Mutating a nanobody against an LpdD-like domain

The target is an LpdD-like, chaperone-like domain from a Eubacteriales protein, and the binder is a nanobody, a single antibody domain with the binding loops CDR1, CDR2 and CDR3.

Target sequence: MKNFYIEEGEGKHKVFLWAVATGDGILVNILGGEKPHLGAVVVSLPRPGLADPSVTSCTTSVLPLPGHKDDEAARPVAELLAKVTGQPVSVAVGMHIHEAKKEDIDKLLHNTRVAADRLLKLLDIE

Starting nanobody: EVQLVESGGGVVQPGGSLRLSCVASRITDRVMVVAWYRQTPGNQRDWLATILGLNRARYADSVKGRFTVSRDNAKNTVYLQMNSLRPEDTALYYCRDVLGDYWGQGTLVTVSS

Here is the predicted structure of the unmutated complex.
């Protein structure tokens, strides 16, 4: 079992990613913005694609908490990690910026994706 | 945009071996999922093997036990080791970046006496 910690971005757009790789599943927490919290939990389960078995598809379940839209950030990460690693993935996410503009949301999503890509590179060393 | 170049094809006798290479020629910050396919004239491309992150690999039943896929991240290269080759393995072999859906141009393998 290995633990990983990644920071990406700066200021109110900074994201923090903490992951545990179990050997048969990856547990991920993503926090950030001005008010970190728990906004959504997503689980992605990999499976071979129906039309093309060379492709890994996902079955994804989303549990959003009331009043939060963090599932929009969590789902792409969970699916990316599951597709690349072939393992089940859970992502818990909580990022909030007060009166966020579209550019703030886009920066948080970008920083989240970069953190996920960095995690994948670190996992591949193992 | 990823560019892929296959190499290592050639003529080999039945029972022989070849190692194909797939080199990615652009810089990328992501781990690639790479699949190998082959194609004979008049037919669709057949999936052979996929290498995922964490060096996990999947194989089509037709090549399991004879073909092995591996990765060298330092060289940004994926290999397909083909052993115990048969005349029916004669085909044009392609690699594909599965997530980006980019294909190489192919390398020809001919298995004959």
């Amino acid at each position: 079992m290995k633990n990983f910690y990644i920071e990406e971005g700066e200021g109110k757009h900074k994201v923090f990613l903490w992951a545990v790789a179990t050997g048969d599943g990856i547990l991920v927490n993503i926090l950030g913005g001005e008010k970190p919290h728990l906004g959504a939990v997503v689980v992605s389960l990999p499976r071979p694609g129906l039309a093309d078995p060379s492709v890994t598809s996902c079955t994804t379940s989303v549990l959003p908490l009331p009043g939060h839209k963090d599932d929009e950030a969590a789902r792409p990460v969970a699916e990316l990690l599951a597709k690349v690693t072939g393992q089940p993935v859970s992502v818990a996410v909580g990022m909030h910026i007060h009166e966020a503009k579209k550019e703030d949301i886009d920066k948080l999503l970008h920083n989240t994706r970069v953190a996920a890509d960095r995690l994948l590179k670190l996992l591949d060393i193992e | 945009e990823v560019q892929l170049v296959e190499s290592g094809g050639g003529v080999v006798q039945p029972g022989g071996s070849l190692r194909l290479s797939c080199v990615a020629s652009r810089i990328t910050d992501r781990v690639m999922v790479v699949a190998w396919y082959r194609q004979t004239p008049g037919n669709q491309r057949d999936w052979l093997a996929t290498i995922l992150g964490l060096n996990r690999a999947r194989y089509a039943d037709s090549v399991k036990g004879r073909f092995t896929v591996s990765r060298d991240n330092a060289k940004n290269t994926v290999y397909l080791q083909m052993n115990s080759l048969r005349p029916e393995d004669t085909a044009l072999y392609y690699c594909r970046d599965v997530l980006g859906d980019y294909w190489g141009q192919g390398t020809l393998v001919t298995v004959s006496s």

The site includes a helix end around the target's Val84 and Thr85, the C-terminal helix with Leu120 and Asp124, and a loop from Asp52 to Val55. Numbering runs sequentially along each chain and follows no antibody scheme. Every structure and binding outcome here comes from computation, and none from experiment.

All mutations are in the nanobody. Each mutant is built on and compared with the parent sequence, the best design so far. The first parent has no reliably predicted placement on the target.

Mutant 1 carries Asp29→Trp in CDR1 and Arg56→Gln in CDR2, and its predicted binding is weaker. It trades two charges for an aromatic ring and an amide, but has no dependable binding mode to explain the result.

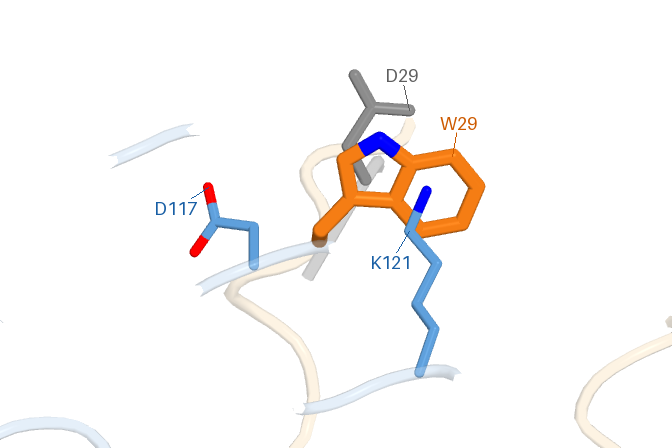
Asp29→Trp near the target's Asp117 and Lys121, with the old side chain gray, the new one orange and target residues blue. Here and below, any dashes link polar atoms that lie close in one sampled model; the text goes by what most predictions agree on, which may be fewer bonds.

Mutant 2, with Arg30→Ser in CDR1 and Leu52→Phe in CDR2, scores below the parent sequence. One side chain shrinks and the other becomes aromatic, and the placement stays uncertain.

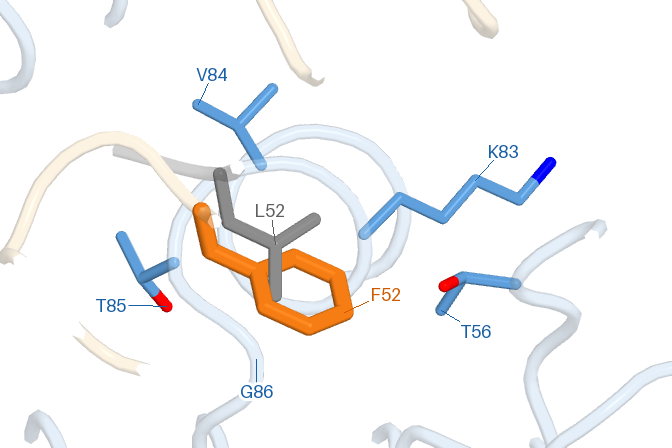
Leu52→Phe near the target's Thr56, Val84 and Thr85.

Mutant 3 changes all three loops with Thr28→Gly, Leu54→Phe and Leu99→Ile, a set predicted to destabilize the complex. No trustworthy contacts show which mutation matters.

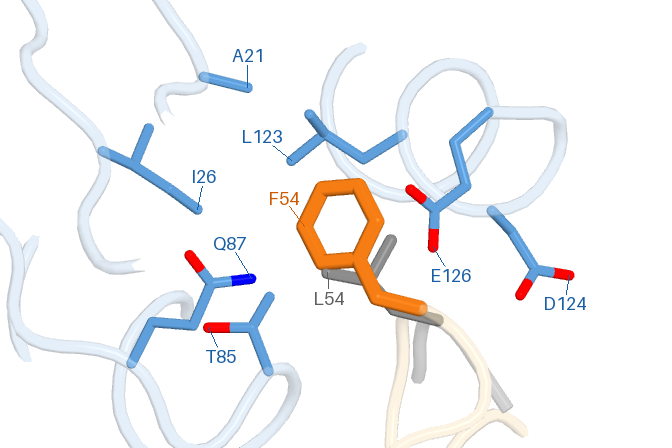
Leu54→Phe near the target's Ile26, Gln87 and Leu123.

Mutant 4 pairs Asp29→Ala with Arg56→His and scores below the parent sequence. Shortening these charged side chains leaves the binding mode unresolved.

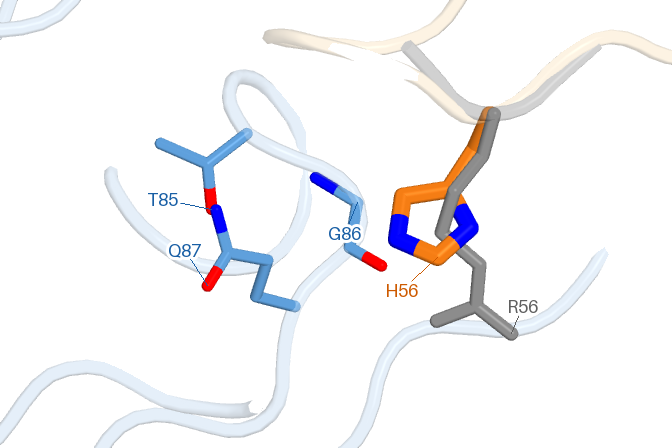
Arg56→His near the target's Thr85, Gly86 and Gln87, with the old binder superimposed on the new pose.

Mutant 5 combines Asp29→Ala with Arg56→Phe, and predicted binding is again weaker. A hydrophobic ring at 56 does not settle the placement either.

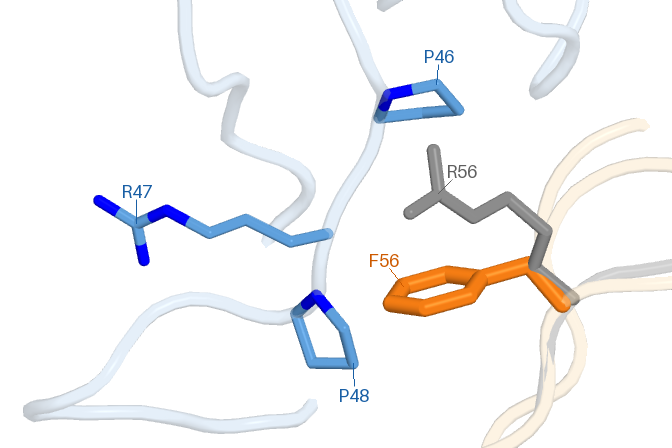
Arg56→Phe near the target's Pro46, Arg47 and Pro48, with the old binder superimposed on the new pose.

In mutant 6, Val33→Leu and Leu52→Ser are predicted to destabilize the complex. CDR1 gains nonpolar bulk while CDR2 loses some, with no reliable interface to interpret.

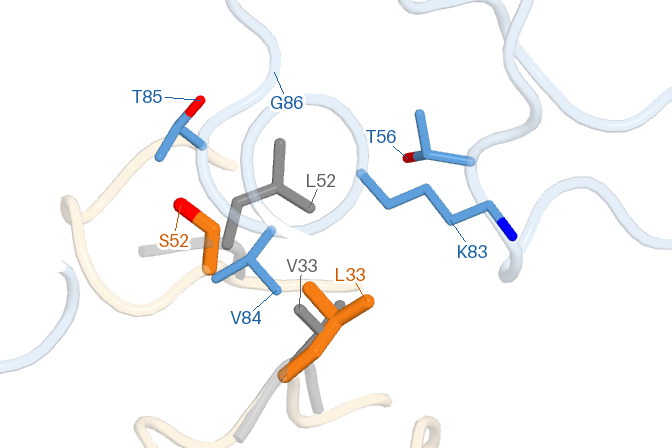
Leu52→Ser and Val33→Leu near the target's Thr56, Lys83 and Val84.

Mutant 7, with Arg30→Thr and Asn55→Gly, scores below the parent sequence. Both residues get smaller, and the nanobody's position remains in doubt.

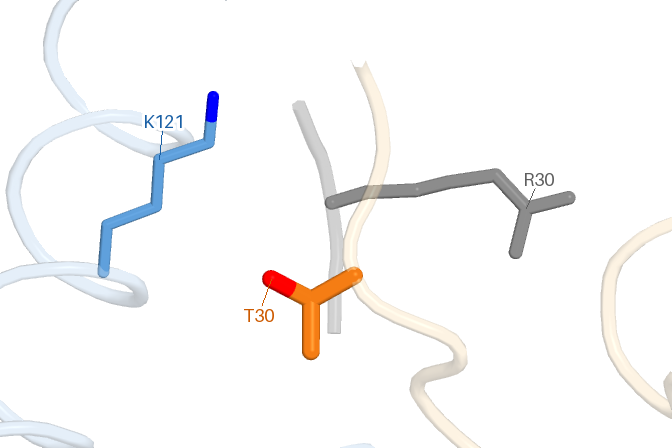
Arg30→Thr near the target's Lys121, with the old binder superimposed on the new pose.

Mutant 8 carries Asp29→His and Leu52→Tyr, and its predicted binding is stronger. The nanobody now docks in a credible way, with Tyr52 lying against the target's Val84, Thr85 and Gly86. A flat ring with a polar tip plausibly suits this partly nonpolar helix end. His29 makes no consistent contact, so tyrosine looks the likelier contributor, though losing the aspartate may also matter. This mutant becomes the parent sequence.

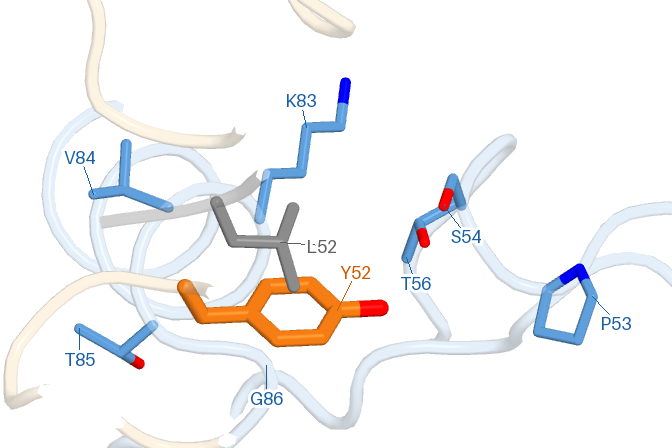
Leu52→Tyr near the target's Thr56, Val84, Thr85 and Gly86.

Mutant 9, with Leu54→Tyr and the CDR3 mutation Val98→Leu, scores far below the new parent. Leu54 rests on the target's Leu123 in the parent, and Val98 on the target's Ser54. With both enlarged, the placement becomes unreliable, perhaps because one of the new shapes fits poorly.

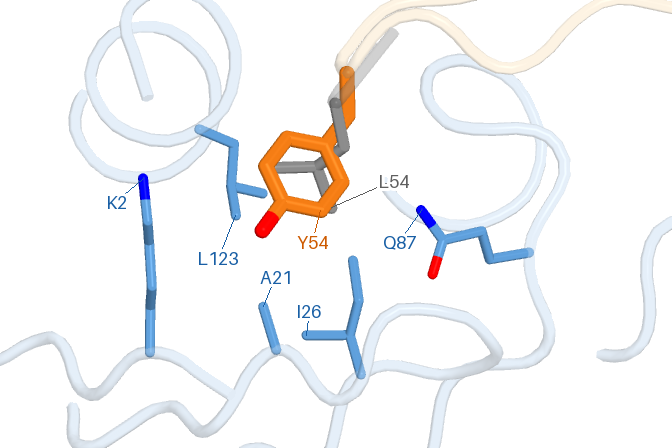
Leu54→Tyr near the target's Ala21, Ile26, Gln87 and Leu123.

Mutant 10 brings together Arg30→Ile, Tyr52→Gln and Arg56→Lys, and predicted binding is weaker. In the parent, Arg30 touches the target's Lys121, Tyr52 covers the helix end, and Arg56 forms a salt bridge with the target's Asp24 while leaning on its Gln87. The mutant has no well-defined binding mode. Lysine keeps the charge, so the missing ring is a natural suspect, but no mutation is tested alone.

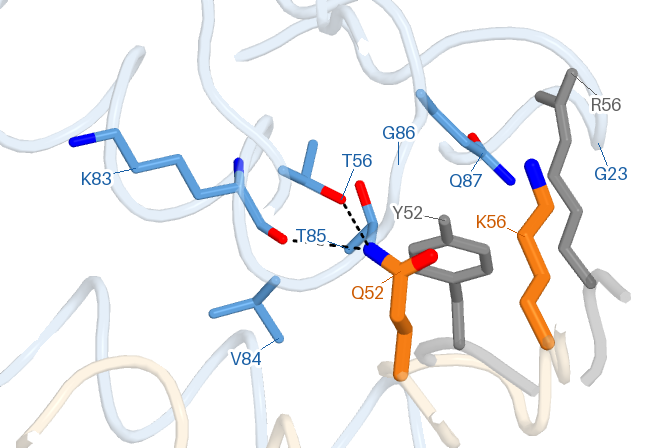
Tyr52→Gln and Arg56→Lys near the target's Val84, Thr85, Gly86 and Gln87.

In mutant 11, His29→Trp, Gly53→Ile and Leu54→Arg are predicted to stabilize the complex greatly. Where histidine had no steady partner, Trp29 lies along the target's Leu120, Lys121 and Asp124 and hydrogen bonds to that aspartate. Ile53 keeps glycine's backbone hydrogen bond with the target's Val84 and adds side-chain contact with its Val84, Thr85, Leu123 and Asp124. Arg54 still touches the target's Leu123 and also hydrogen bonds to its Gln87 and Thr22 backbone. Elsewhere, contacts with the target's 52–55 loop rearrange.

The gain probably reflects nonpolar surface covered on both helices, plus the new polar links. Trp29 also appears in mutant 1, so its value may depend on the surrounding residues. All three mutations pass into the parent sequence.

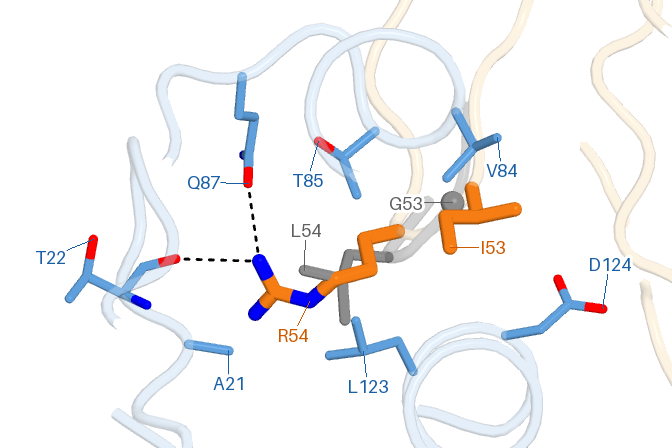
Gly53→Ile and Leu54→Arg near the target's Thr22, Val84, Thr85, Gln87 and Leu123.

Mutant 12 adds Val31→Pro and Arg56→Asn and scores above the parent sequence. Pro31 touches the target's Val84 and Leu120 as valine does, and may stiffen CDR1. Asn56 gives up arginine's links to the target's Asp24, Gly86 and Gln87 and instead hydrogen bonds to its Thr85 backbone. Arg54 shifts from the target's Leu123 to its Thr85 and gains a salt bridge with its Glu126, which may offset the one lost. Both mutations are kept.

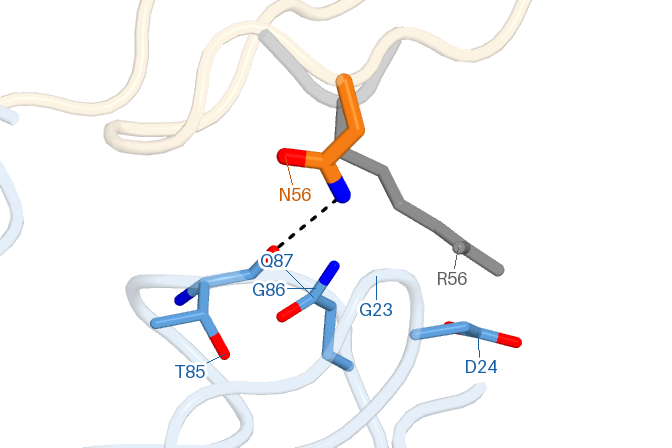
Arg56→Asn near the target's Asp24, Thr85, Gly86 and Gln87.

With Asn55→Arg and Leu99→Ile, mutant 13 has stronger predicted binding. Asn55 has no regular partner, whereas the longer Arg55 hydrogen bonds to the backbone of the target's Asp124, near an acidic chain end that should welcome positive charge. Ile99 sits against the target's Val84, which leucine only grazes. Framework Asn73 also engages the target's Asp124, while Ile53 and Arg71 let go of it. Either mutation could drive the gain, and both join the parent sequence.

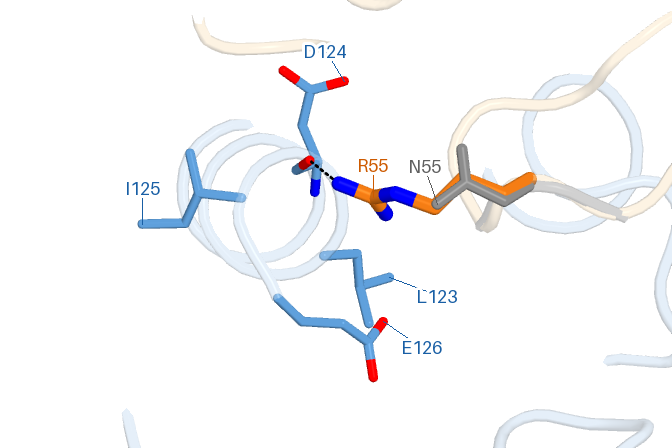
Asn55→Arg near the target's Leu123, Asp124, Ile125 and Glu126.

In mutant 14, Pro31→Tyr and Val33→Met are predicted to destabilize the complex. The larger side chains reach the same partners as before, the target's Val84 for both and its Leu120 for Tyr31, while Asn73 stops packing against the target's Asp124. These contacts explain little, though the extra bulk evidently finds no new partner.

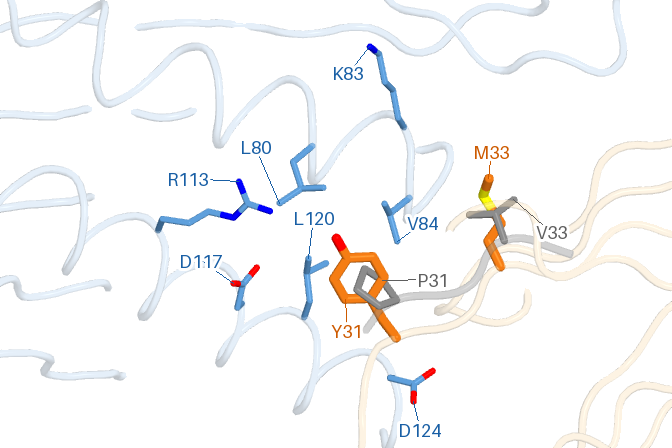
Pro31→Tyr and Val33→Met near the target's Lys83, Val84 and Leu120.

Mutant 15 restores two starting residues with Trp29→Asp and Ile53→Gly, and predicted binding is much weaker. The ring covering the target's Leu120 and Lys121 is gone, as is the side chain against its Val84 and Thr85, and the docking becomes uncertain. Aspartate might also be repelled by the target's Asp124. With Arg54 still present, this suggests that at least one of Trp29 and Ile53 is central to the interface.

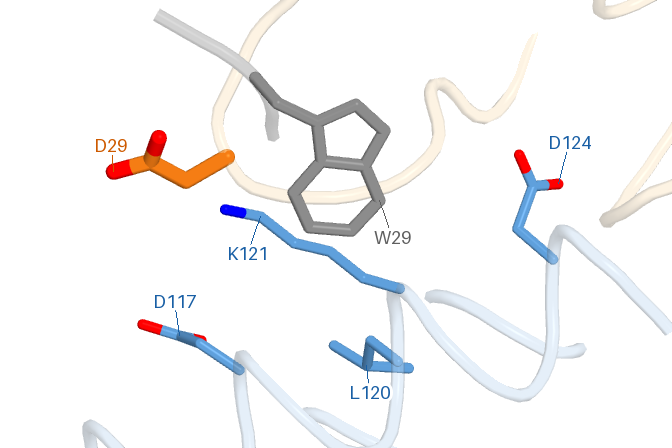
Trp29→Asp near the target's Asp117, Leu120, Lys121 and Asp124.

Mutant 16, carrying Thr50→Tyr and Tyr52→Asn, scores far below the parent sequence. In the parent, Thr50 hydrogen bonds to the backbone of the target's Ser54, and Tyr52 hydrogen bonds to the target's Thr56 while covering its Val84, Thr85 and Gly86. The mutant cannot be placed reliably. Asparagine is probably too small to span that surface, and a ring at 50 may crowd the target's loop.

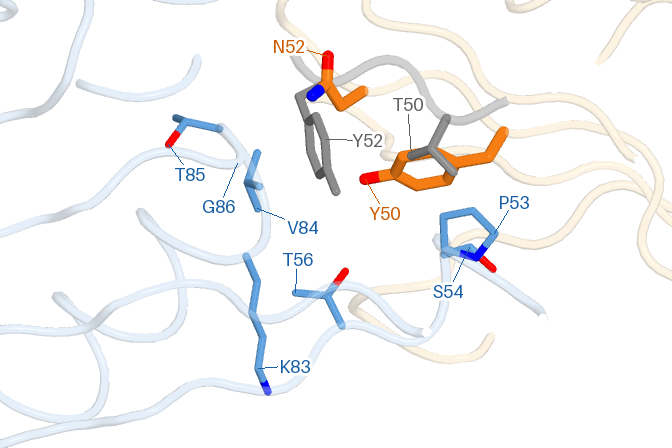
Tyr52→Asn and Thr50→Tyr near the target's Ser54, Thr56, Val84 and Thr85.

In mutant 17, Pro31→Leu, Arg58→His and Arg96→His give weaker predicted binding. None of the new residues holds a steady contact. Position 31 leaves the target's Val84 and Leu120, position 58 its Pro48 and Pro53 backbone, and position 96 loses a salt bridge to its Asp52 and a hydrogen bond to its Ser54. Histidine, shorter and mostly neutral, likely cannot stand in for arginine. Trp29 also loses much of its hold on the target's helix, and new contacts from Arg30, Met32 and Trp47 apparently do not compensate.

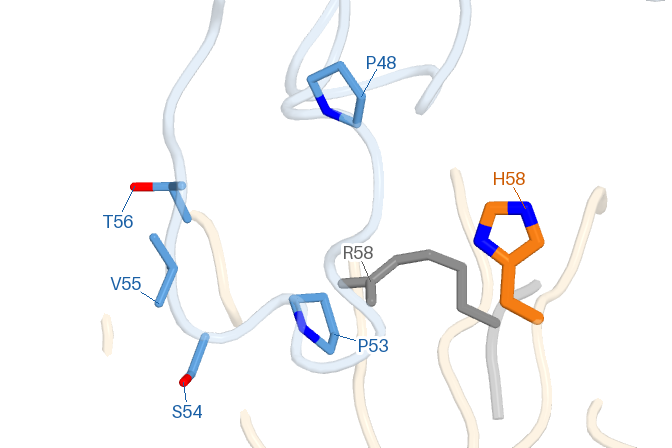
Arg58→His near the target's Pro48, Pro53 and Ser54.

The best design is mutant 13, which scores far above the start and has a confidently modelled interface. It carries Asp29→Trp, Val31→Pro, Leu52→Tyr, Gly53→Ile, Leu54→Arg, Asn55→Arg, Arg56→Asn and Leu99→Ile.

Final nanobody: EVQLVESGGGVVQPGGSLRLSCVASRITWRPMVVAWYRQTPGNQRDWLATIYIRRNARYADSVKGRFTVSRDNAKNTVYLQMNSLRPEDTALYYCRDVIGDYWGQGTLVTVSS

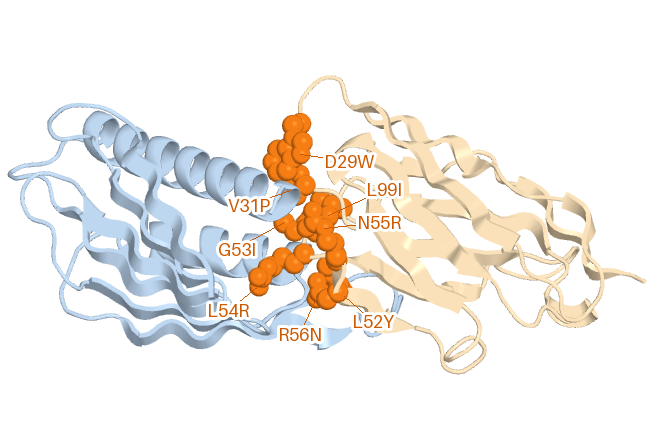
The final complex, with the target pale blue, the nanobody pale orange and side chains that differ from the start as orange spheres.

Since mutations are always tested in groups, the role of each residue remains an inference. The predictions favor a nonpolar core around the target's Val84, built from compact nanobody side chains at 31, 33, 53 and 99 and flanked by two aromatics: Tyr52 across the helix end and Trp29 along the C-terminal helix. Around that core they favor hydrogen bond donors, with the nanobody's Arg54, Arg55 and Asn73 facing the target's acidic end and Asn56 at its Thr85 backbone. The target's 52–55 loop is held by the nanobody's Tyr37, Trp47, Thr50, Arg58, Arg96 and Val98. The predictions argue against extra bulk at nanobody positions 31, 33, 50 and 98, against stripping the nonpolar side chains from 29, 52 and 53, and against shortening the arginines at 58 and 96.